Target, a DUF2264 domain-containing protein: MSEKYCKFAYSSEFGFSVPRSNKFFNQSGADSTLSFEIDGYIFTRRLSLKISVKENSLFSLWSPFKGIKVETTLIPIEGGHIRRHKVTSDYDCIARDAGFSVSCVDGAECTSFESNGVVTVKNNFSFCSVESTTGGTPEVVSFHPNTSLVYQKTATPFVSYKIKKGITELETIVKY

Starting design, a 63-residue minibinder: QTMWEKLDVVSNEFNAGMDRIEEQFERDLERGDAAEAEERFDRDMDALLERTAQKMQAVFAQA

Backbone model:
Amino acid sequence: MSEKYCKFAYSSEFGFSVPRSNKFFNQSGADSTLSFEIDGYIFTRRLSLKISVKENSLFSLWSPFKGIKVETTLIPIEGGHIRRHKVTSDYDCIARDAGFSVSCVDGAECTSFESNGVVTVKNNFSFCSVESTTGGTPEVVSFHPNTSLVYQKTATPFVSYKIKKGITELETIVKY
Amino acid sequence: QTMWEKLDVVSNEFNAGMDRIEEQFERDLERGDAAEAEERFDRDMDALLERTAQKMQAVFAQA
Repeated sequence: MSEKYCKFAYSSEFGFSVPRSNKFFNQSGADSTLSFEIDGYIFTRRLSLKISVKENSLFSLWSPFKGIKVETTLIPIEGGHIRRHKVTSDYDCIARDAGFSVSCVDGAECTSFESNGVVTVKNNFSFCSVESTTGGTPEVVSFHPNTSLVYQKTATPFVSYKIKKGITELETIVKY
Repeated sequence: QTMWEKLDVVSNEFNAGMDRIEEQFERDLERGDAAEAEERFDRDMDALLERTAQKMQAVFAQA
């Protein structure tokens, strides 16, 4: 129940499938988090973070590193939440807004598909979908069982955004 | 008290903790050892995030 109001996902792009714990979820972003890629290096650390509540939404002001500042708003909706990010960047880079990982139990029961700009990953019990209203590219990252510490295949839907120097406004809709 | 009012309390406590961590970081830098300053900042940040996450999860579980 609580997860539909304010939940963040940590992307497992490095080939491991770690069970999502309360600790892992919280360390990836107390509110919401983009990951940033510059010259092939991915940044998820926070150098600053302030959070607040406004009009039934969670706000945060944070920075992954010097030269990027992010204002994030999480808005609960039926079946999920909306993530709005205002990114102020000194750099051209890539940002990735990850949905929640879905476990592919037994390796063959997880599917992914794209329809009308919405990417969905599901198994027999759960799903997660992502879409962008601001021109992001929805994608899926999957991890083979033998590249994970728990020997379990996972799939995570995410949206990739091109970030230019200056201000970029992003919106990602996450359903689950 | 609503879920949002409870989250606001948690948010204010988090922000106060962040202010203390940032102030300590600046004091540590003034003492001239950036590596020790960064180690303390990372430890204190991890602890604050863990405490805040537990409080937020408790609020969400009641919603």

The site combines a stretch of loop and strand, from target R45 to L58, with a helical patch around target Y5. In the starting binder, helix 1 lays W4, D8, S11, F14, N15 and D19 along that stretch, and helix 2 pairs D42 with target R45. All structures and binding changes here are computed, not measured. Residues belong to the binder unless labelled as the target's, and each mutant is built on the best design so far, called the template.

The R20K, Q57M, F60I mutant is predicted to bind the target better than the starting design. On helix 2, Q57 has no stable partner, whereas M57 rests against target Y10. F60 only grazes target Y5, while I60 packs against target C6 and Y10. Position 20 stays out of the interface, and a shift in pose brings T52 onto target F16. Nonpolar side chains plausibly suit this aromatic patch, though no single substitution can take the credit. All three carry forward.

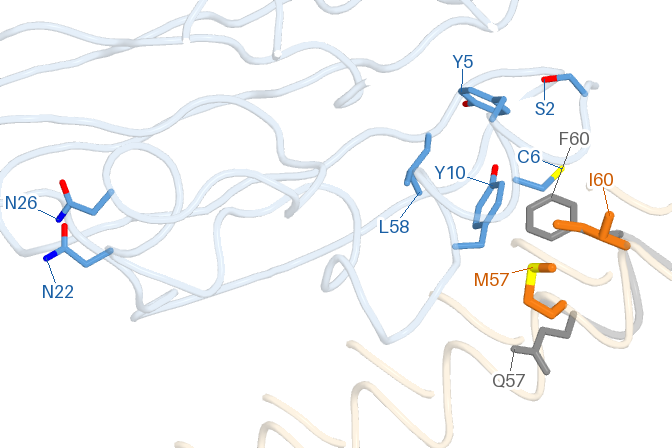
F60I and Q57M near target Y5, C6 and Y10, with old side chains gray, new ones orange and target residues blue. Dashes in these pictures mark polar contacts in a single prediction; the text goes by what most predictions agree on, which may be fewer bonds.

Swap in F14Y, E50H and M57F, and predicted binding ends up weaker. On helix 1, Y14 hydrogen-bonds to the backbone of target S48 and keeps target I51, but gives up the packing F14 has with target L49. F57 loses target Y10, and H50 loses a faint contact with target S12. The binder moves, trading T52's contact for new ones at M18 and L49. The lost packing may outweigh these gains, and the template stays.

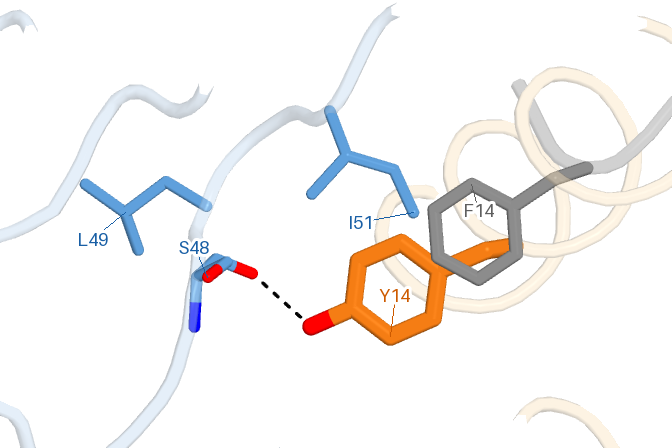
F14Y beside target S48, L49 and I51.

Against the template, S11A, D33N and M45Q likely win on predicted binding. A11 sits against target I51 as serine does, and a methyl group is a natural match for that nonpolar neighbor. On helix 2, Q45 exchanges methionine's packing against target L49 for a hydrogen bond to the backbone of target R46. Loop position 33 remains unengaged. In the adjusted pose T52 leaves target F16, but E22 bonds to the backbone of target S48, and E38 and F41 settle against target R45. This fuller grip on the target loop may explain the gain. The mutant becomes the template.

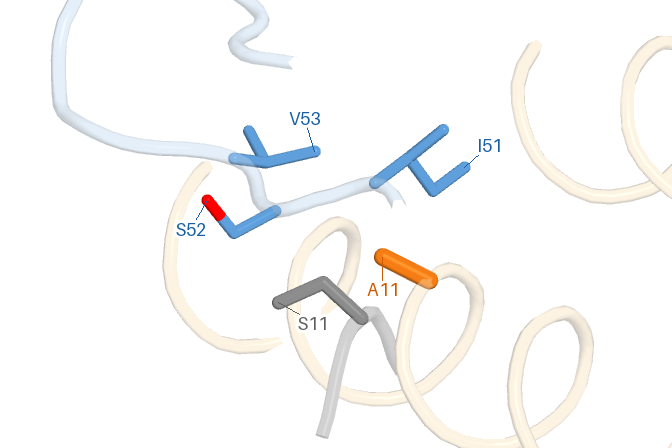
S11A beside target I51, S52 and V53.

The L7D, E38I mutant is predicted to bind far worse. L7, on helix 1, lies against target V53, and aspartate loses that contact, as might be expected of a charge facing a nonpolar side chain. I38 retains little of glutamate's contact with target R45. The binder also shifts, pulling W4 off target V53 and N56. Neither substitution is kept.

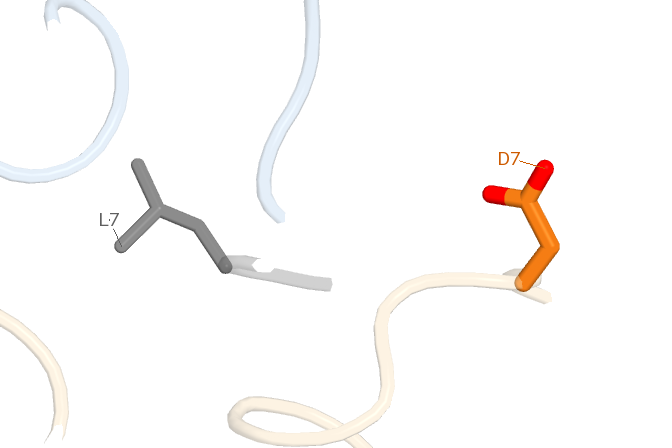
L7D, with the old binder laid onto the new pose and no target residue near enough to draw.

Put in M3R, F41V and L49F, and the binder ends up much weaker in the prediction. In the template, M3 meets target M1, F41 covers target R45 and L47, and L49 meets target E13. The mutant cannot be placed reliably, so its contacts are unknown. Valine may be too small to replace the ring at 41, but the cause is unresolved. The template stands.

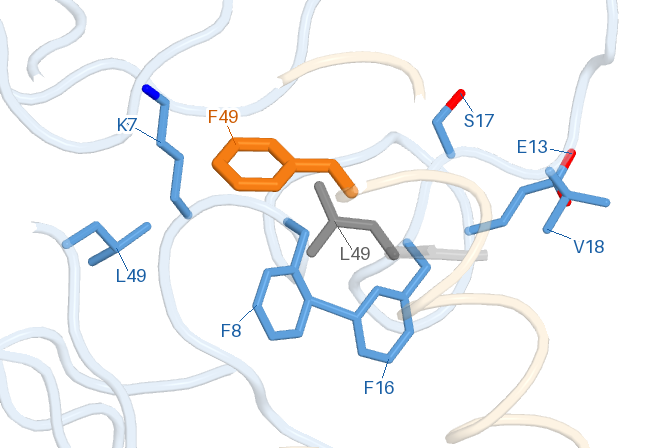
L49F with target residues including F8, E13, F16 and V18.

Compared with the template, E22K, F41L and D46E likely lose heavily on predicted binding. Lysine cannot accept the hydrogen bond that E22 makes with the backbone of target S48, and L41 loses the ring's contacts with target R45 and L47. Position 46 goes from brushing target P19 and R20 to no lasting contact. W4 gains packing in the altered pose, but the salt bridge from D19 to target K50 breaks, and F14 and E38 each lose a partner. The mutant is dropped.

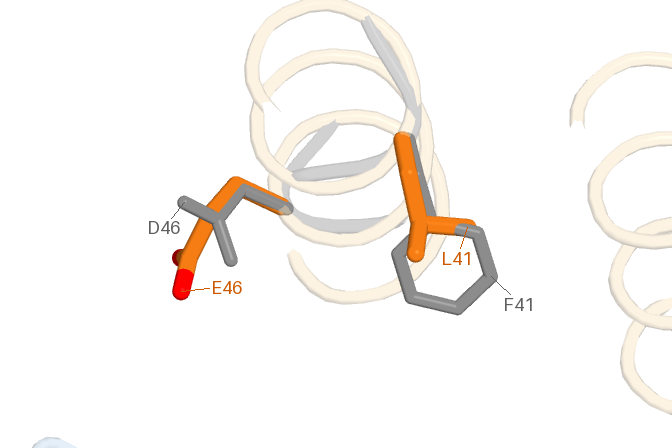
D46E and F41L, with the old binder laid onto the new pose and no target residue near enough to draw.

For D8E, N15H and D42E, the prediction is far worse binding. In the template, D8 skims target V53, N15 lies against target K50 while bonding to the backbone of target I51, and D42 forms a salt bridge with target R45. No dependable pose emerges for the mutant. Backbone hydrogen bonds demand precise geometry, which makes N15H a reasonable suspect. The template is unchanged.

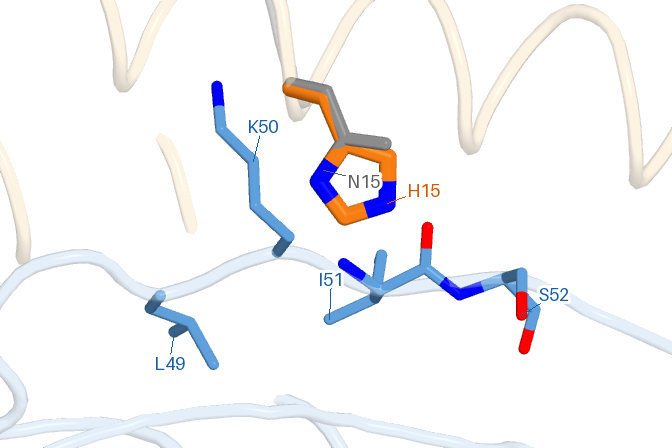
N15H, laid onto the earlier design's pose, beside target L49, K50, I51 and S52.

Swap in N15E and I60L, and modelled binding ends up far weaker. The substitutions replace the amide that bonds to target I51 and the isoleucine that now rests on target Y5. Again the complex is too uncertain to read. Leucine is the milder change, so suspicion returns to position 15, without proof. Neither is retained.

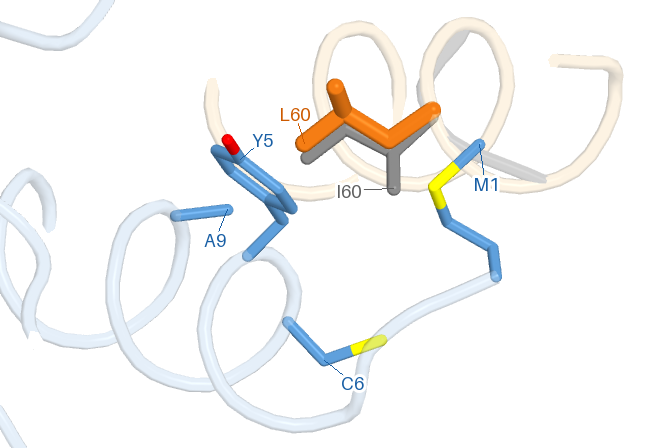
I60L, laid onto the earlier design's pose, near target M1, Y5, C6 and A9.

Against the template, D8E, L49F and I60F likely tie on predicted binding. E8 skims target V53 just as D8 does. F49 extends from target E13 to target F14, G15, R46 and L49, and F60 adds target A9 to its contact with target Y5. The contacts do not explain why this extra packing brings no gain. The tie does suggest that D8E and L49F are not the main problems in their earlier combinations. The template stays.

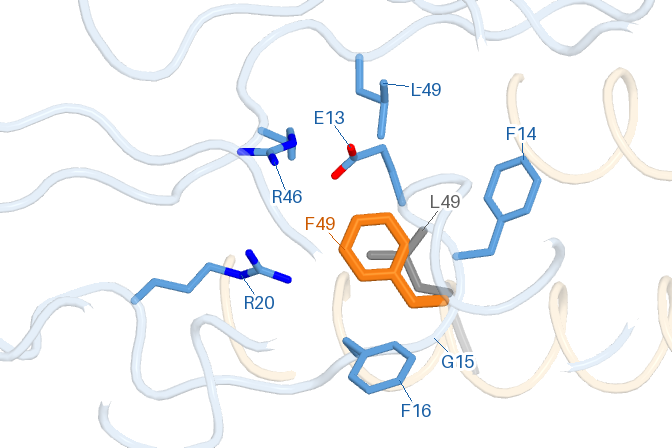
L49F among target E13, F14, G15, R46 and L49.

The E22K, I60E, A63I mutant is expected to bind much worse. K22 again forfeits the bond to target S48 and only grazes target L47. E60 leaves target Y5 for marginal contact with target C6 and K7, and terminal I63 loses alanine's slight touch on target M1. The pose changes and A53 reaches target F16, apparently too little to offset a lost hydrogen bond and a charge at the aromatic patch. None carries forward.

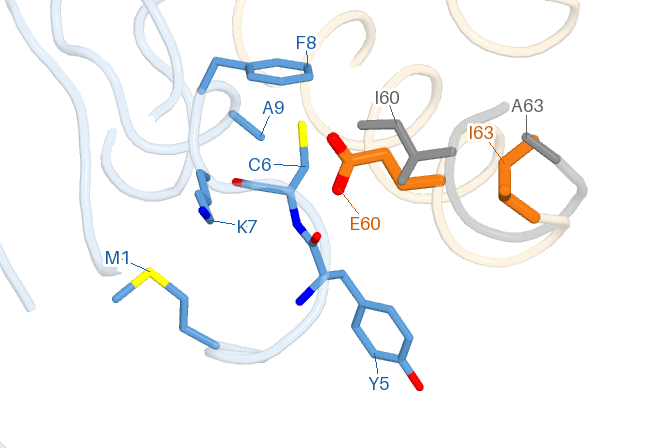
I60E and A63I near target M1, Y5, C6 and K7.

With E30A and E50S swapped in, the binder is predicted to bind about as well as the template. Position 30, on helix 1, has no stable target contact in either form, and S50 gives up only a glancing contact with target E13. Both positions appear peripheral, and the template is retained.

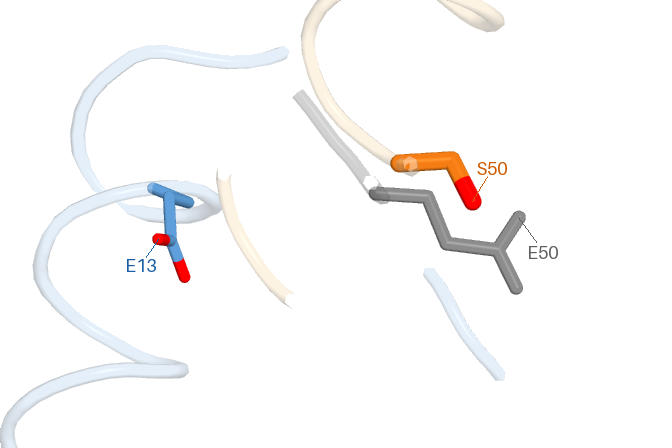
E50S near target E13.

Set against the template, N12Q and M18H likely win on predicted binding. Both lie on helix 1. Q12 just reaches target I51 and S52, where N12 has no stable contact, and H18 packs against target L49, which methionine only brushes. Farther along the helix, W4 adds target S57, L58 and P76. The helix may be seating better as a whole, though the two effects cannot be separated. This mutant is the new template.

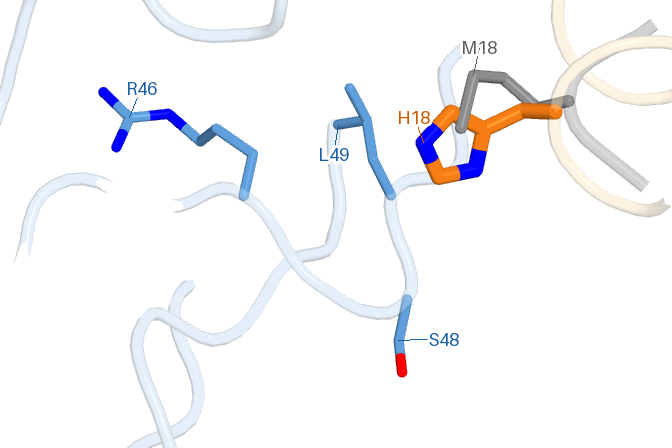
M18H beside target R46, S48 and L49.

The Q12S, H18Y, D42Y mutant binds far worse in the prediction. S12 loses glutamine's light contacts. Y18 keeps target L49, adds target S48 and bonds to the backbone of target L47. Y42 still lies against target R45 but cannot form the salt bridge. Meanwhile E22 loses its bond to target S48, and F41 comes off target R45 and L47. The larger rings may disturb the fit around this loop, and the mutant is set aside.

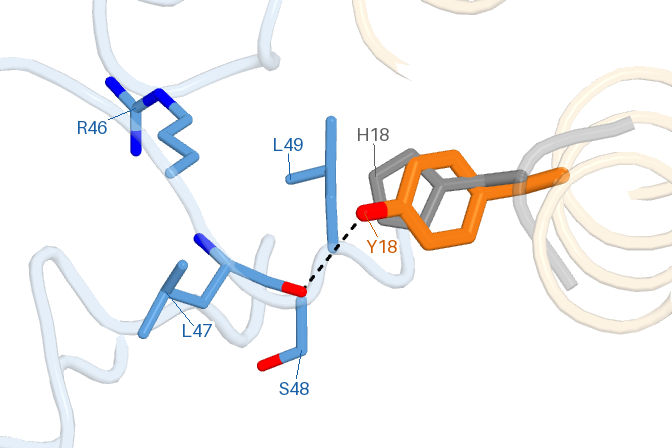
H18Y beside target R46, L47, S48 and L49.

Introduce F14H, Q45E and I60T, and computed binding ends up far weaker. H14 preserves packing with target L49 and I51 and adds a backbone hydrogen bond to the former. E45 loses the bond to the backbone of target R46, perhaps because it lacks glutamine's donor group, and T60 loses target Y5. As the binder shifts, H18 trades target L49 for its neighbors and M56 finds target I51, but D8 and E22 lose their bonds to the target backbone. The template holds.

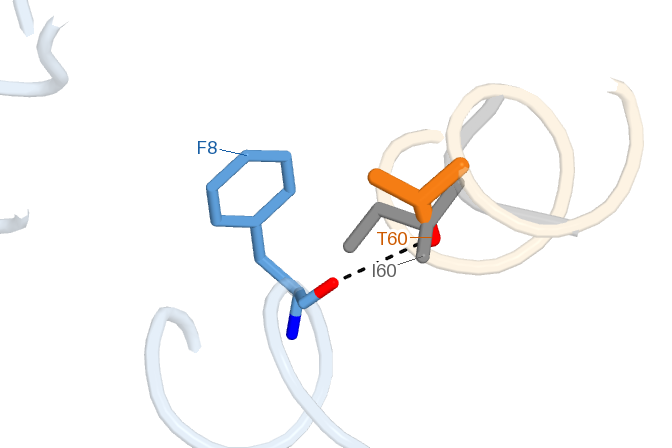
I60T near target F8, with the old binder laid onto the new pose.

Against the template, E22H and D42G likely lose by a wide margin on predicted binding. The hydrogen bond to target S48 and the salt bridge to target R45 both disappear, leaving only faint contacts with target L47 and R45. H18 also comes off target L49. The loss probably reflects the value of one or both carboxylates, and both stay in the template.

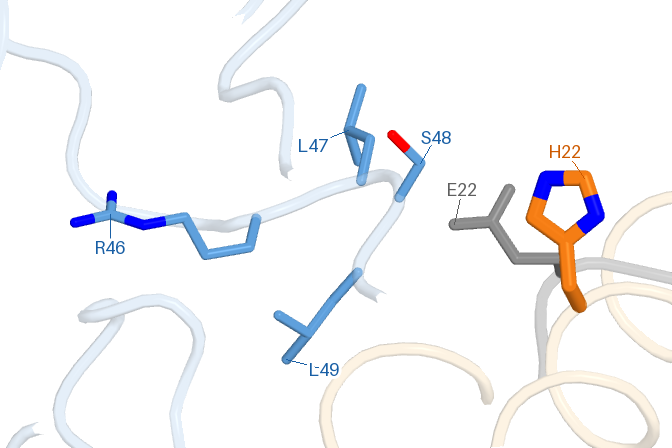
E22H beside target R46, L47, S48 and L49.

The F41E, A63F mutant is predicted to bind far worse. Although glutamate could in principle pair with target R45, E41 makes no lasting contact, and the ring's packing against target R45 and L47 is gone. Position 63 is unengaged before and after. The pose moves, and D8, D19 and E22 lose their polar links to the target. F41E is the likelier cause, and neither substitution is kept.

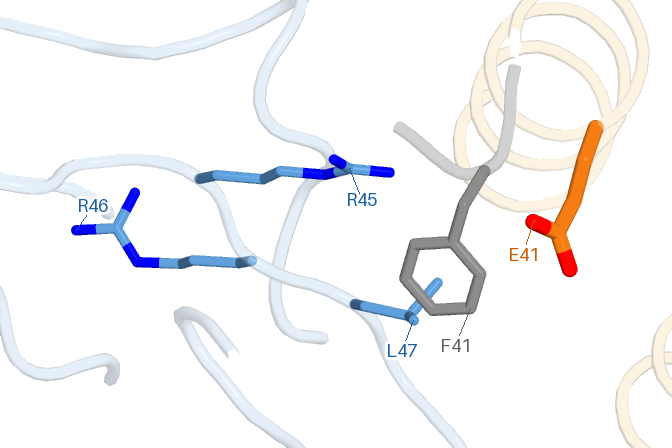
F41E beside target R45, R46 and L47.

The best design overall carries S11A, N12Q, M18H, R20K, D33N, M45Q, Q57M and F60I. It is predicted to bind far better than the start, with a confidently modelled interface.

Final design: QTMWEKLDVVAQEFNAGHDKIEEQFERDLERGNAAEAEERFDRDQDALLERTAQKMMAVIAQA

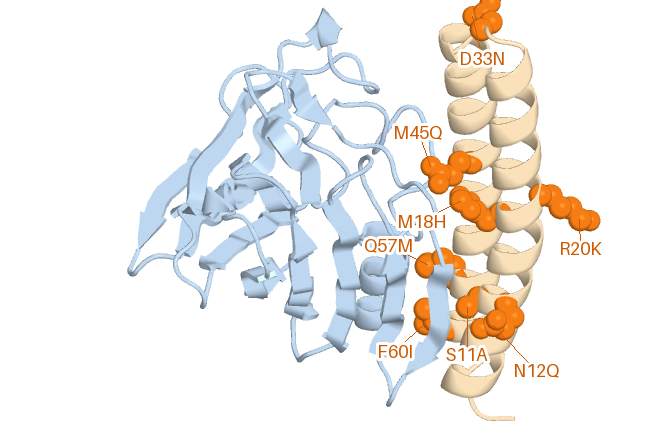
The whole final complex, with the target pale blue, the binder pale orange and side chains that differ from the start as orange spheres.

The predictions favor a binder that combines nonpolar packing with hydrogen bonds to the target's backbone, although every preference is inferred from grouped substitutions. On helix 1, the large ring of W4 spans target Y5, F8, V53, L58 and P76, and position 7 is best left nonpolar. Small A11 and aromatic F14 and H18 cover target I51 and L49. D8, N15 and E22 bond to the backbone of target V53, I51 and S48, respectively, while acidic D19 pairs with target K50. On helix 2, the favored arrangement surrounds target R45 with E38, aromatic F41 and acidic D42, offers the Q45 amide to the backbone of target R46, and sets nonpolar M57 and I60 against target Y5, C6 and Y10.

The predictions disfavor combinations that put a charge at 7, make 60 polar, remove the ring at 41, or replace F14, N15, E22 or D42. They favor preserving this network over adding bulk or a new hydrogen bond at its expense.